# Designing a nanobody against a bacterial nucleotidyltransferase domain protein

The target is a bacterial polymerase beta nucleotidyltransferase domain-containing protein.

Target sequence: MKKHINPQEKIEQITTYLKQFHPQKIILFGSRAKGYATKHSDIDIAIDLPLDFRSQRKLKEEIEKLSGLLSVDILFMHEIDDRMQQQILKEGKILYEKE

Starting nanobody, numbered sequentially along the chain: QVQLVESGGGPVEAGGSLRLSCAASGRTLDDYLVAWFRQAPGKEREFLSVLPWSIDHTSIADSVKGRFTMSRDPAKITVYLQMNGLKPEDTAVYYCAAGNKFNPLLPESPDGYDDWGQGTQVTVSS

The two are predicted to dock like this:
Amino acid sequence: MKKHINPQEKIEQITTYLKQFHPQKIILFGSRAKGYATKHSDIDIAIDLPLDFRSQRKLKEEIEKLSGLLSVDILFMHEIDDRMQQQILKEGKILYEKE
Amino acid sequence: QVQLVESGGGPVEAGGSLRLSCAASGRTLDDYLVAWFRQAPGKEREFLSVLPWSIDHTSIADSVKGRFTMSRDPAKITVYLQMNGLKPEDTAVYYCAAGNKFNPLLPESPDGYDDWGQGTQVTVSS
Repeated sequence: MKKHINPQEKIEQITTYLKQFHPQKIILFGSRAKGYATKHSDIDIAIDLPLDFRSQRKLKEEIEKLSGLLSVDILFMHEIDDRMQQQILKEGKILYEKE
Repeated sequence: QVQLVESGGGPVEAGGSLRLSCAASGRTLDDYLVAWFRQAPGKEREFLSVLPWSIDHTSIADSVKGRFTMSRDPAKITVYLQMNGLKPEDTAVYYCAAGNKFNPLLPESPDGYDDWGQGTQVTVSS
């Protein structure tokens, strides 16, 4: 049976998965945050969670399993420069923020 | 079901330390996160820390950051809560809990956890 792509459901599933690590923030950015995405556009997520490289690779592998047909890019906030961080915080939509 | 058994509580003087243990059995933990909560008299259960078993990454609530650390021993299928610099305000029953990693109420809401230990009492005297 052919599976329908539902980006909002995938964003919610990915967010729920990432919350287990109790990150400071999970932020949707890129075209989906700006409101001009198509159903096939990438899901661009920035996460404020300092992980070592091996843990980052493992996390990205799990996200690939969850995303199905949609491509998901994960950026770690501690690995990008301050200008890019500020742009993501200004333009992105917060999916989760630690209390 | 995951069976959880806490131990290591007891009386302790202010400024002292305790290490709590929570032994898990019954199922593999690969799809679970394990958390510590506490409940002081007359208060709701307070989230303290969480460890997603599959990645072994720990997170600590800001209220106890710098004093409490969480760890695990995968060979014994056990998580620990090391508590340093204890204060009378830390007096509570301490619980470990396990929940499925895809539950949207996790990690902070007690309602997201399916399995709980019996609790262990920590009493900090001044």

All structures and outcomes here are computed predictions, and none has been tested experimentally.

## CDR1 and its neighbouring loops

What does L33T, in the nanobody's CDR1, do? Predicted affinity is higher, and this candidate becomes the current lead. Leucine only rests against target Q20, whereas threonine hydrogen-bonds to it. A small polar side chain seems to suit that glutamine, even though binder P107 loses contact with target K19.

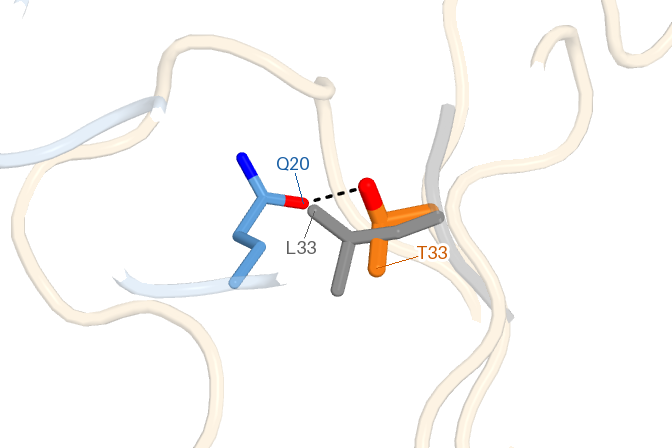
L33T beside target Q20, with the old binder overlaid on the new pose, the old side chain gray, the new one orange and the target residue blue. Dashes in these pictures mark polar contacts in a single prediction; a bond that most other predictions lack is treated as absent in the text.

What about a mutation in each CDR, with T33N, I55M and P107E? The candidate ranks far worse. In the lead, T33 and P107 meet target Q20, while I55 lies against target F21, K58 and L59. No reliable complex is predicted, so the loss cannot be traced to any one mutation.

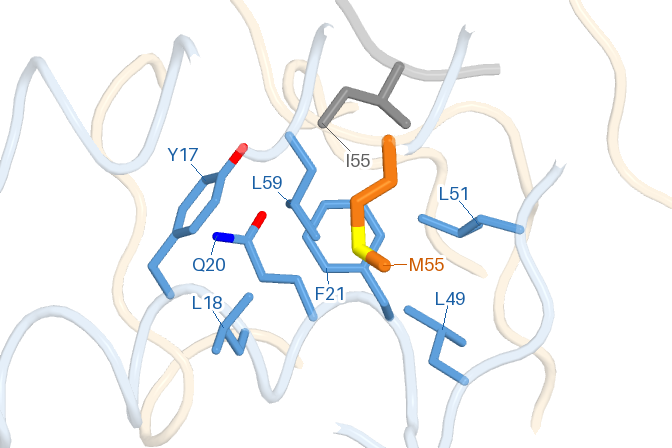
I55M overlaid on the lead's pose, near target F21, L51 and L59.

How does P104F fare alone in CDR3? It is expected to make a much weaker binder. The proline only grazes target T16, and the mutant has no dependable pose. Proline may be holding the loop in shape, or phenylalanine may be too bulky here.

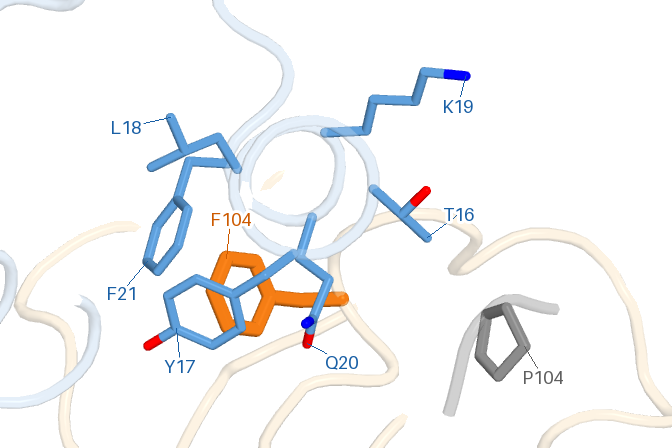
P104F overlaid on the lead's pose, near target T16, K19 and Q20.

## CDR2 and CDR3 around target Q20, F21 and H22

What happens with P52Y and S59Q in CDR2, plus L106H in CDR3? Predicted affinity is far lower. The lead's P52 sits against target Q20 and F21, S59 hydrogen-bonds to target H22 and the F21 backbone, and L106 brushes Q20. Larger CDR2 side chains might crowd this patch, but the new pose is too uncertain to tell.

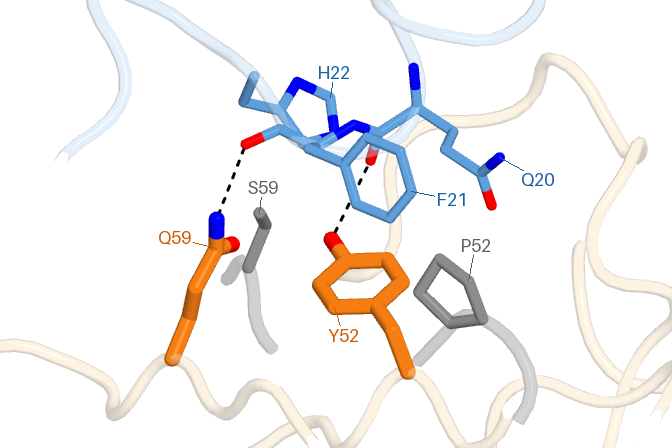
P52Y and S59Q with target Q20, F21 and H22.

How do P52W, H57V and S59T work together in CDR2? This candidate ranks worse. Tryptophan keeps proline's contacts and adds a hydrogen bond to target Q20, but valine no longer reaches target L51, and threonine loses serine's bonds to target F21 and H22. Binder T33 also gives up its bond to Q20. New hydrogen bonds from binder S54 and N103 apparently fail to compensate.

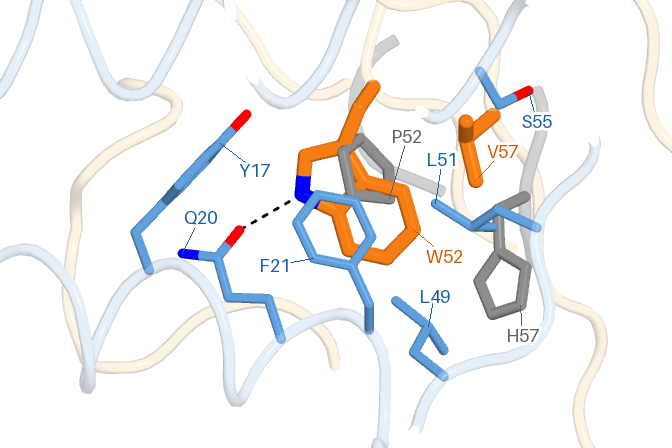
P52W and H57V with target Q20, F21 and L51.

What if T33V is combined with P104G and G112S in CDR3? A much weaker binder is expected, and it cannot be placed reliably. Valine lacks threonine's hydroxyl for bonding to target Q20, and glycine may loosen CDR3, while the lead's G112 has no lasting target contact. The effects cannot be separated.

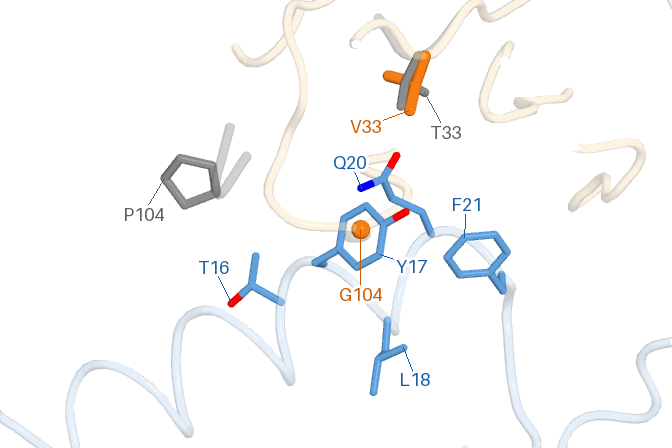
P104G and T33V overlaid on the lead's pose, near target T16 and Q20.

How does CDR2 respond to S54N, H57G and S59G? Predicted affinity falls sharply. In the lead, S54 makes a backbone hydrogen bond with target K58, H57 touches target F21 and L51, and S59 bonds to F21 and H22. The glycines remove contacting side chains and add flexibility, which may explain why no clear pose emerges.

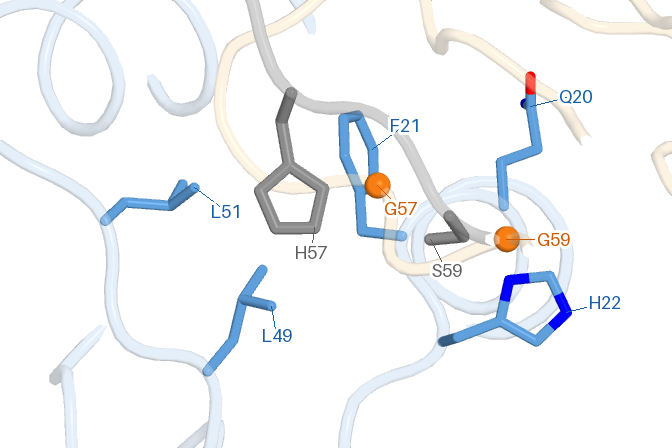
H57G and S59G overlaid on the lead's pose, near target F21, H22 and L51.

And N103S, P107A and D111S, all in CDR3? The ranking is far worse. Of the original residues, only P107 has a substantial contact, with target Q20; N103 skims target T16, and D111 has no consistent partner. With no trustworthy new pose, the contacts leave this drop unexplained.

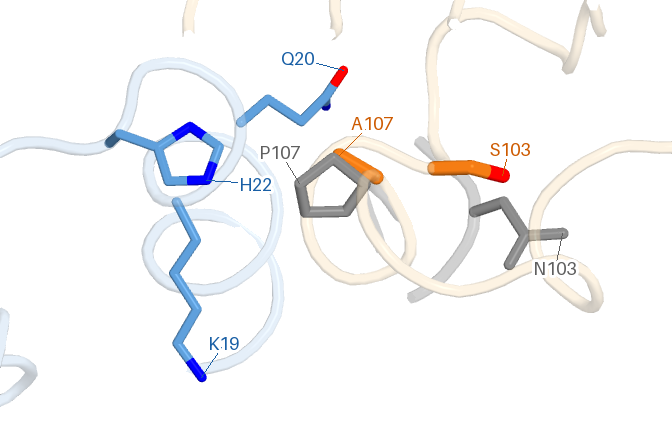
P107A and N103S overlaid on the lead's pose, near target K19, Q20 and H22.

What comes of P52A and S54A alongside P104Y? Predicted affinity is much lower, and the pose is unresolved. Alanine offers target Q20 and F21 less surface than binder P52 does. The aromatic ring at 104 echoes P104F, making it a plausible but unproven cause.

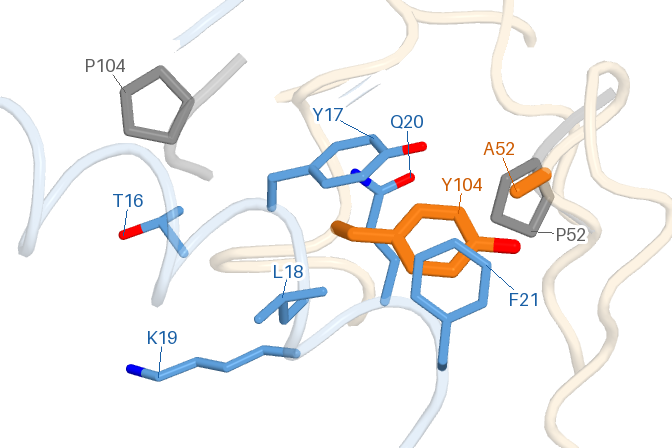
P104Y and P52A overlaid on the lead's pose, near target T16, Q20 and F21.

## The target helix around K58 and E62

Where do P52I, K101P and P104G leave the design? It ranks far worse, with no reliable pose. The lead's K101, in CDR3, forms a salt bridge with target E62 and a backbone hydrogen bond with target Q20. Proline removes that charge and restricts the backbone, while losing P104 may disturb the loop further.

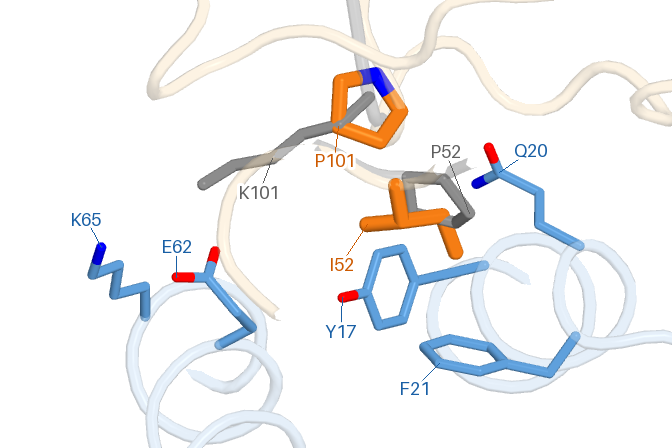
K101P and P52I with target Q20, F21 and E62.

What if P52I comes with S54R and I55F in CDR2? Predicted affinity is higher, and all three mutations enter the current lead. Isoleucine covers target Q20 and F21 as proline did. Arginine retains the backbone bond to target K58 and adds salt bridges to target E61 and E62, although it approaches the target's positive K65. Phenylalanine keeps the contacts with target F21, K58 and L59 and extends to S55 and E62.

Charge pairing and broader coverage of this helix probably outweigh the contacts lost with target H22 and L51, though no mutation can claim the gain alone.

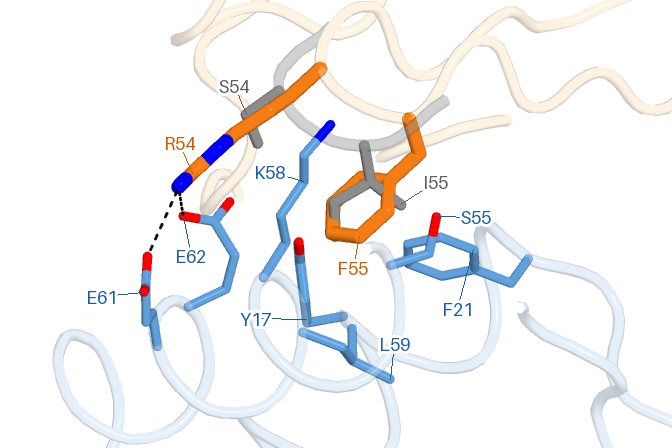
I55F and S54R with target F21, K58, L59, E61 and E62.

## CDR3 along target T16 and Q20

What do G99K, N100H and P107S do in CDR3? The candidate is expected to be a far weaker binder. The lead's G99 and N100 make no persistent target contact, while P107 leans on target Q20. Replacing the proline could unsettle the loop, but there is no dependable structure to confirm it.

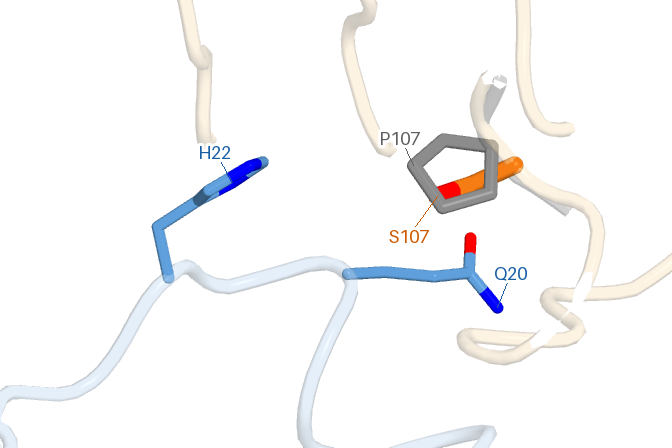
P107S overlaid on the lead's pose, near target Q20 and H22.

And G99K and N100H with L105G instead? This version ranks better and becomes the current lead. Lysine reaches target Q20 with a hydrogen bond that glycine did not make. H100 still has no steady partner, and G105 just brushes target T16, where leucine had no lasting contact. Binder E108 regains its bond to target H22 as L106 eases off Q20. The contrast with the previous candidate suggests that the outcome depends on binder positions 105 and 107.

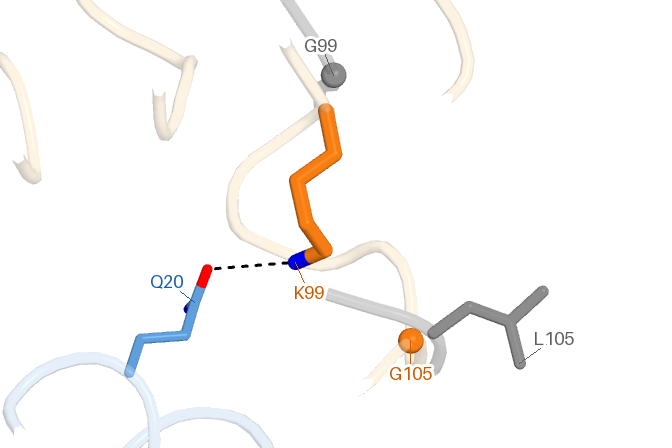
G99K and L105G with target Q20.

How do T33V, N103S and P107S fare in this background? Predicted affinity rises, so all three are carried forward. The contacts do not explain why: valine gives up the hydrogen bond to target Q20, S103 only grazes target T16, and S107 keeps Q20 but loses target H22. Binder framework residue K65 also nears the like-charged target K98. Each mutation appeared earlier in a much worse candidate, so the surrounding sequence seems to matter. Perhaps binder K99's bond to Q20 makes T33's dispensable.

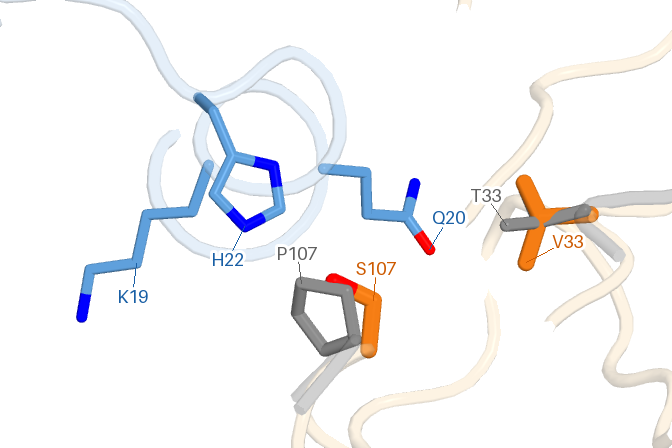
P107S and T33V with target K19, Q20 and H22.

## CDR2 between target F21 and E62

What follows from R54W and F55H, with L106F in CDR3? The ranking is far worse, and the placement is uncertain. Tryptophan cannot replace arginine's salt bridge to target E62, and histidine is a more polar partner than phenylalanine for target F21 and L59. Either could hurt, as could a ring at 106, where leucine lightly touches target T16 and K19.

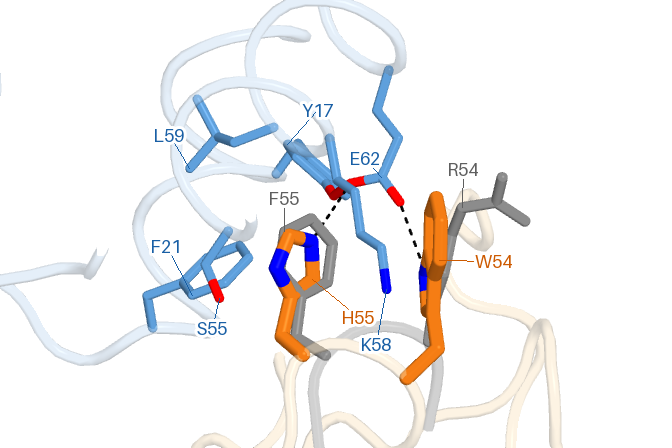
F55H and R54W with target F21, K58, L59 and E62.

What is the effect of F55I and H57Y, with E108D in CDR3? A weaker binder is expected. Isoleucine falls short of target E62, and binder R54 loses its salt bridge there and its backbone bond to target K58. The shorter aspartate no longer hydrogen-bonds to target H22. Tyrosine reaches target L51 and bonds to the F21 backbone, and binder S107 bonds to H22, but these gains seem insufficient.

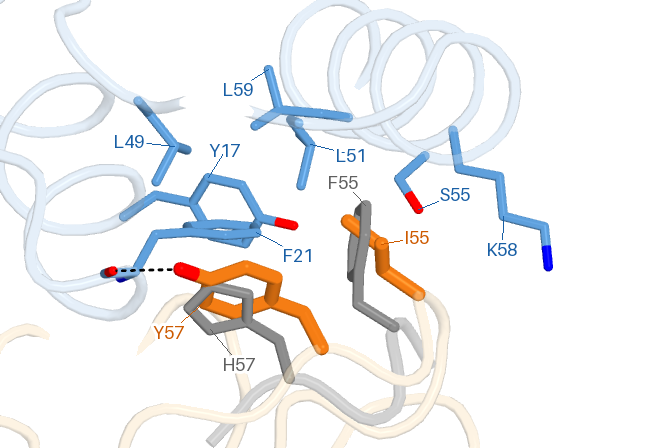
F55I and H57Y with target F21, L51, K58 and L59.

How does F55I do alongside K99I and S107V in CDR3? Predicted affinity is far lower. Binder position 55 loses target S55 and E62, and the nonpolar I99 cannot reproduce lysine's hydrogen bond to target Q20. Binder K101 also stops packing against E62. Valine's added contact with target H22 appears to be little compensation.

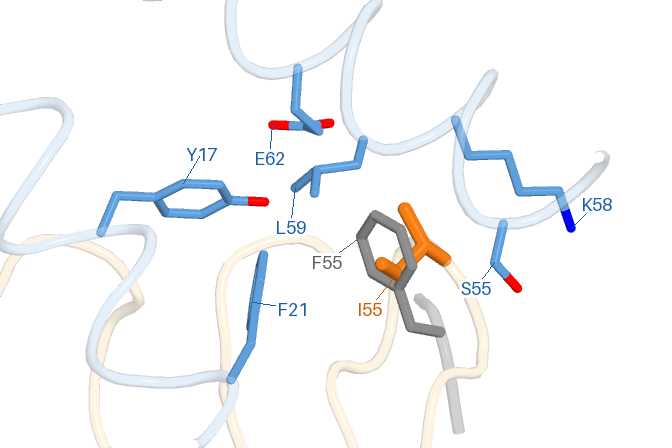
F55I with target F21, S55, L59 and E62.

What if R54S, F55I and H100N restore three starting residues? The candidate ranks far worse. Serine hydrogen-bonds to target E62 but loses arginine's salt bridge and the backbone bond to target K58. Isoleucine here touches the same residues as phenylalanine, and binder position 100 still has no steady contact. The lost charge pair is the most visible explanation, though it is not tested alone.

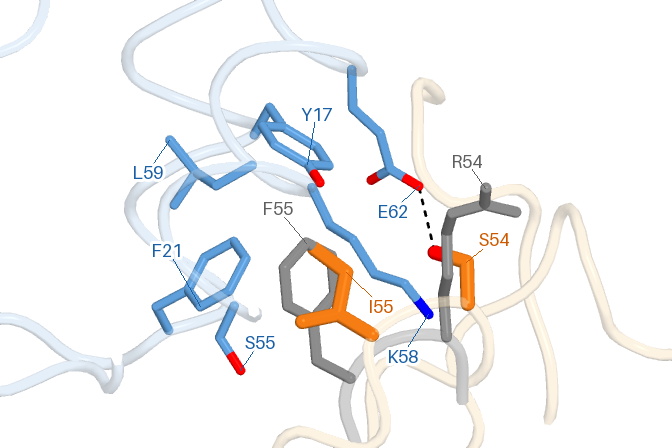
F55I and R54S with target F21, K58 and E62.

## What this target wants from a binder

The best design carries L33V, P52I, S54R, I55F, G99K, N100H, N103S, L105G and P107S relative to the start. It ranks far better than the starting nanobody, and its interface is predicted with confidence.

Final sequence: QVQLVESGGGPVEAGGSLRLSCAASGRTLDDYVVAWFRQAPGKEREFLSVLIWRFDHTSIADSVKGRFTMSRDPAKITVYLQMNGLKPEDTAVYYCAAKHKFSPGLSESPDGYDDWGQGTQVTVSS

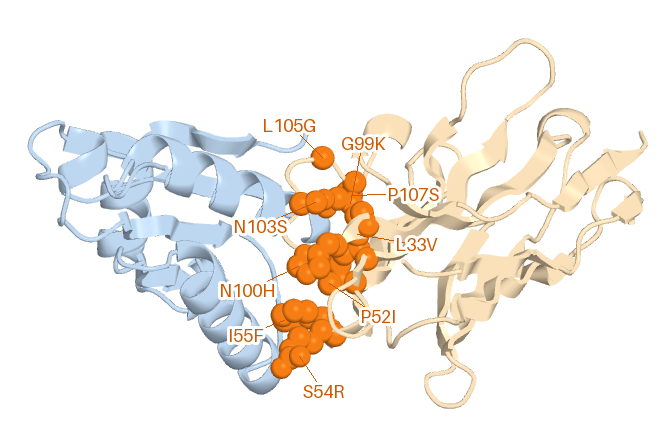
The final complex, with the target pale blue, the binder pale orange and side chains that differ from the start as orange spheres.

The predictions favor hydrophobic cover for target F21 from binder I52 and F55, with H57 alongside and the F55 ring extending to target L59. Another aromatic, binder F102, lies against target Y17 and L66, although it is never varied. They also favor positive side chains at binder positions 54 and 101 to pair with target E62, and hydrogen-bond partners for the polar patch: binder K99 for target Q20, and binder S59 and E108 for target H22.

Every candidate that replaces binder P104, H57 or S59 ranks worse, as does every one that gives up R54 or F55, so the predictions favor leaving these in place. Among those changes only P104F is tested alone, and it warns against adding bulk to a loop position just because it makes little contact.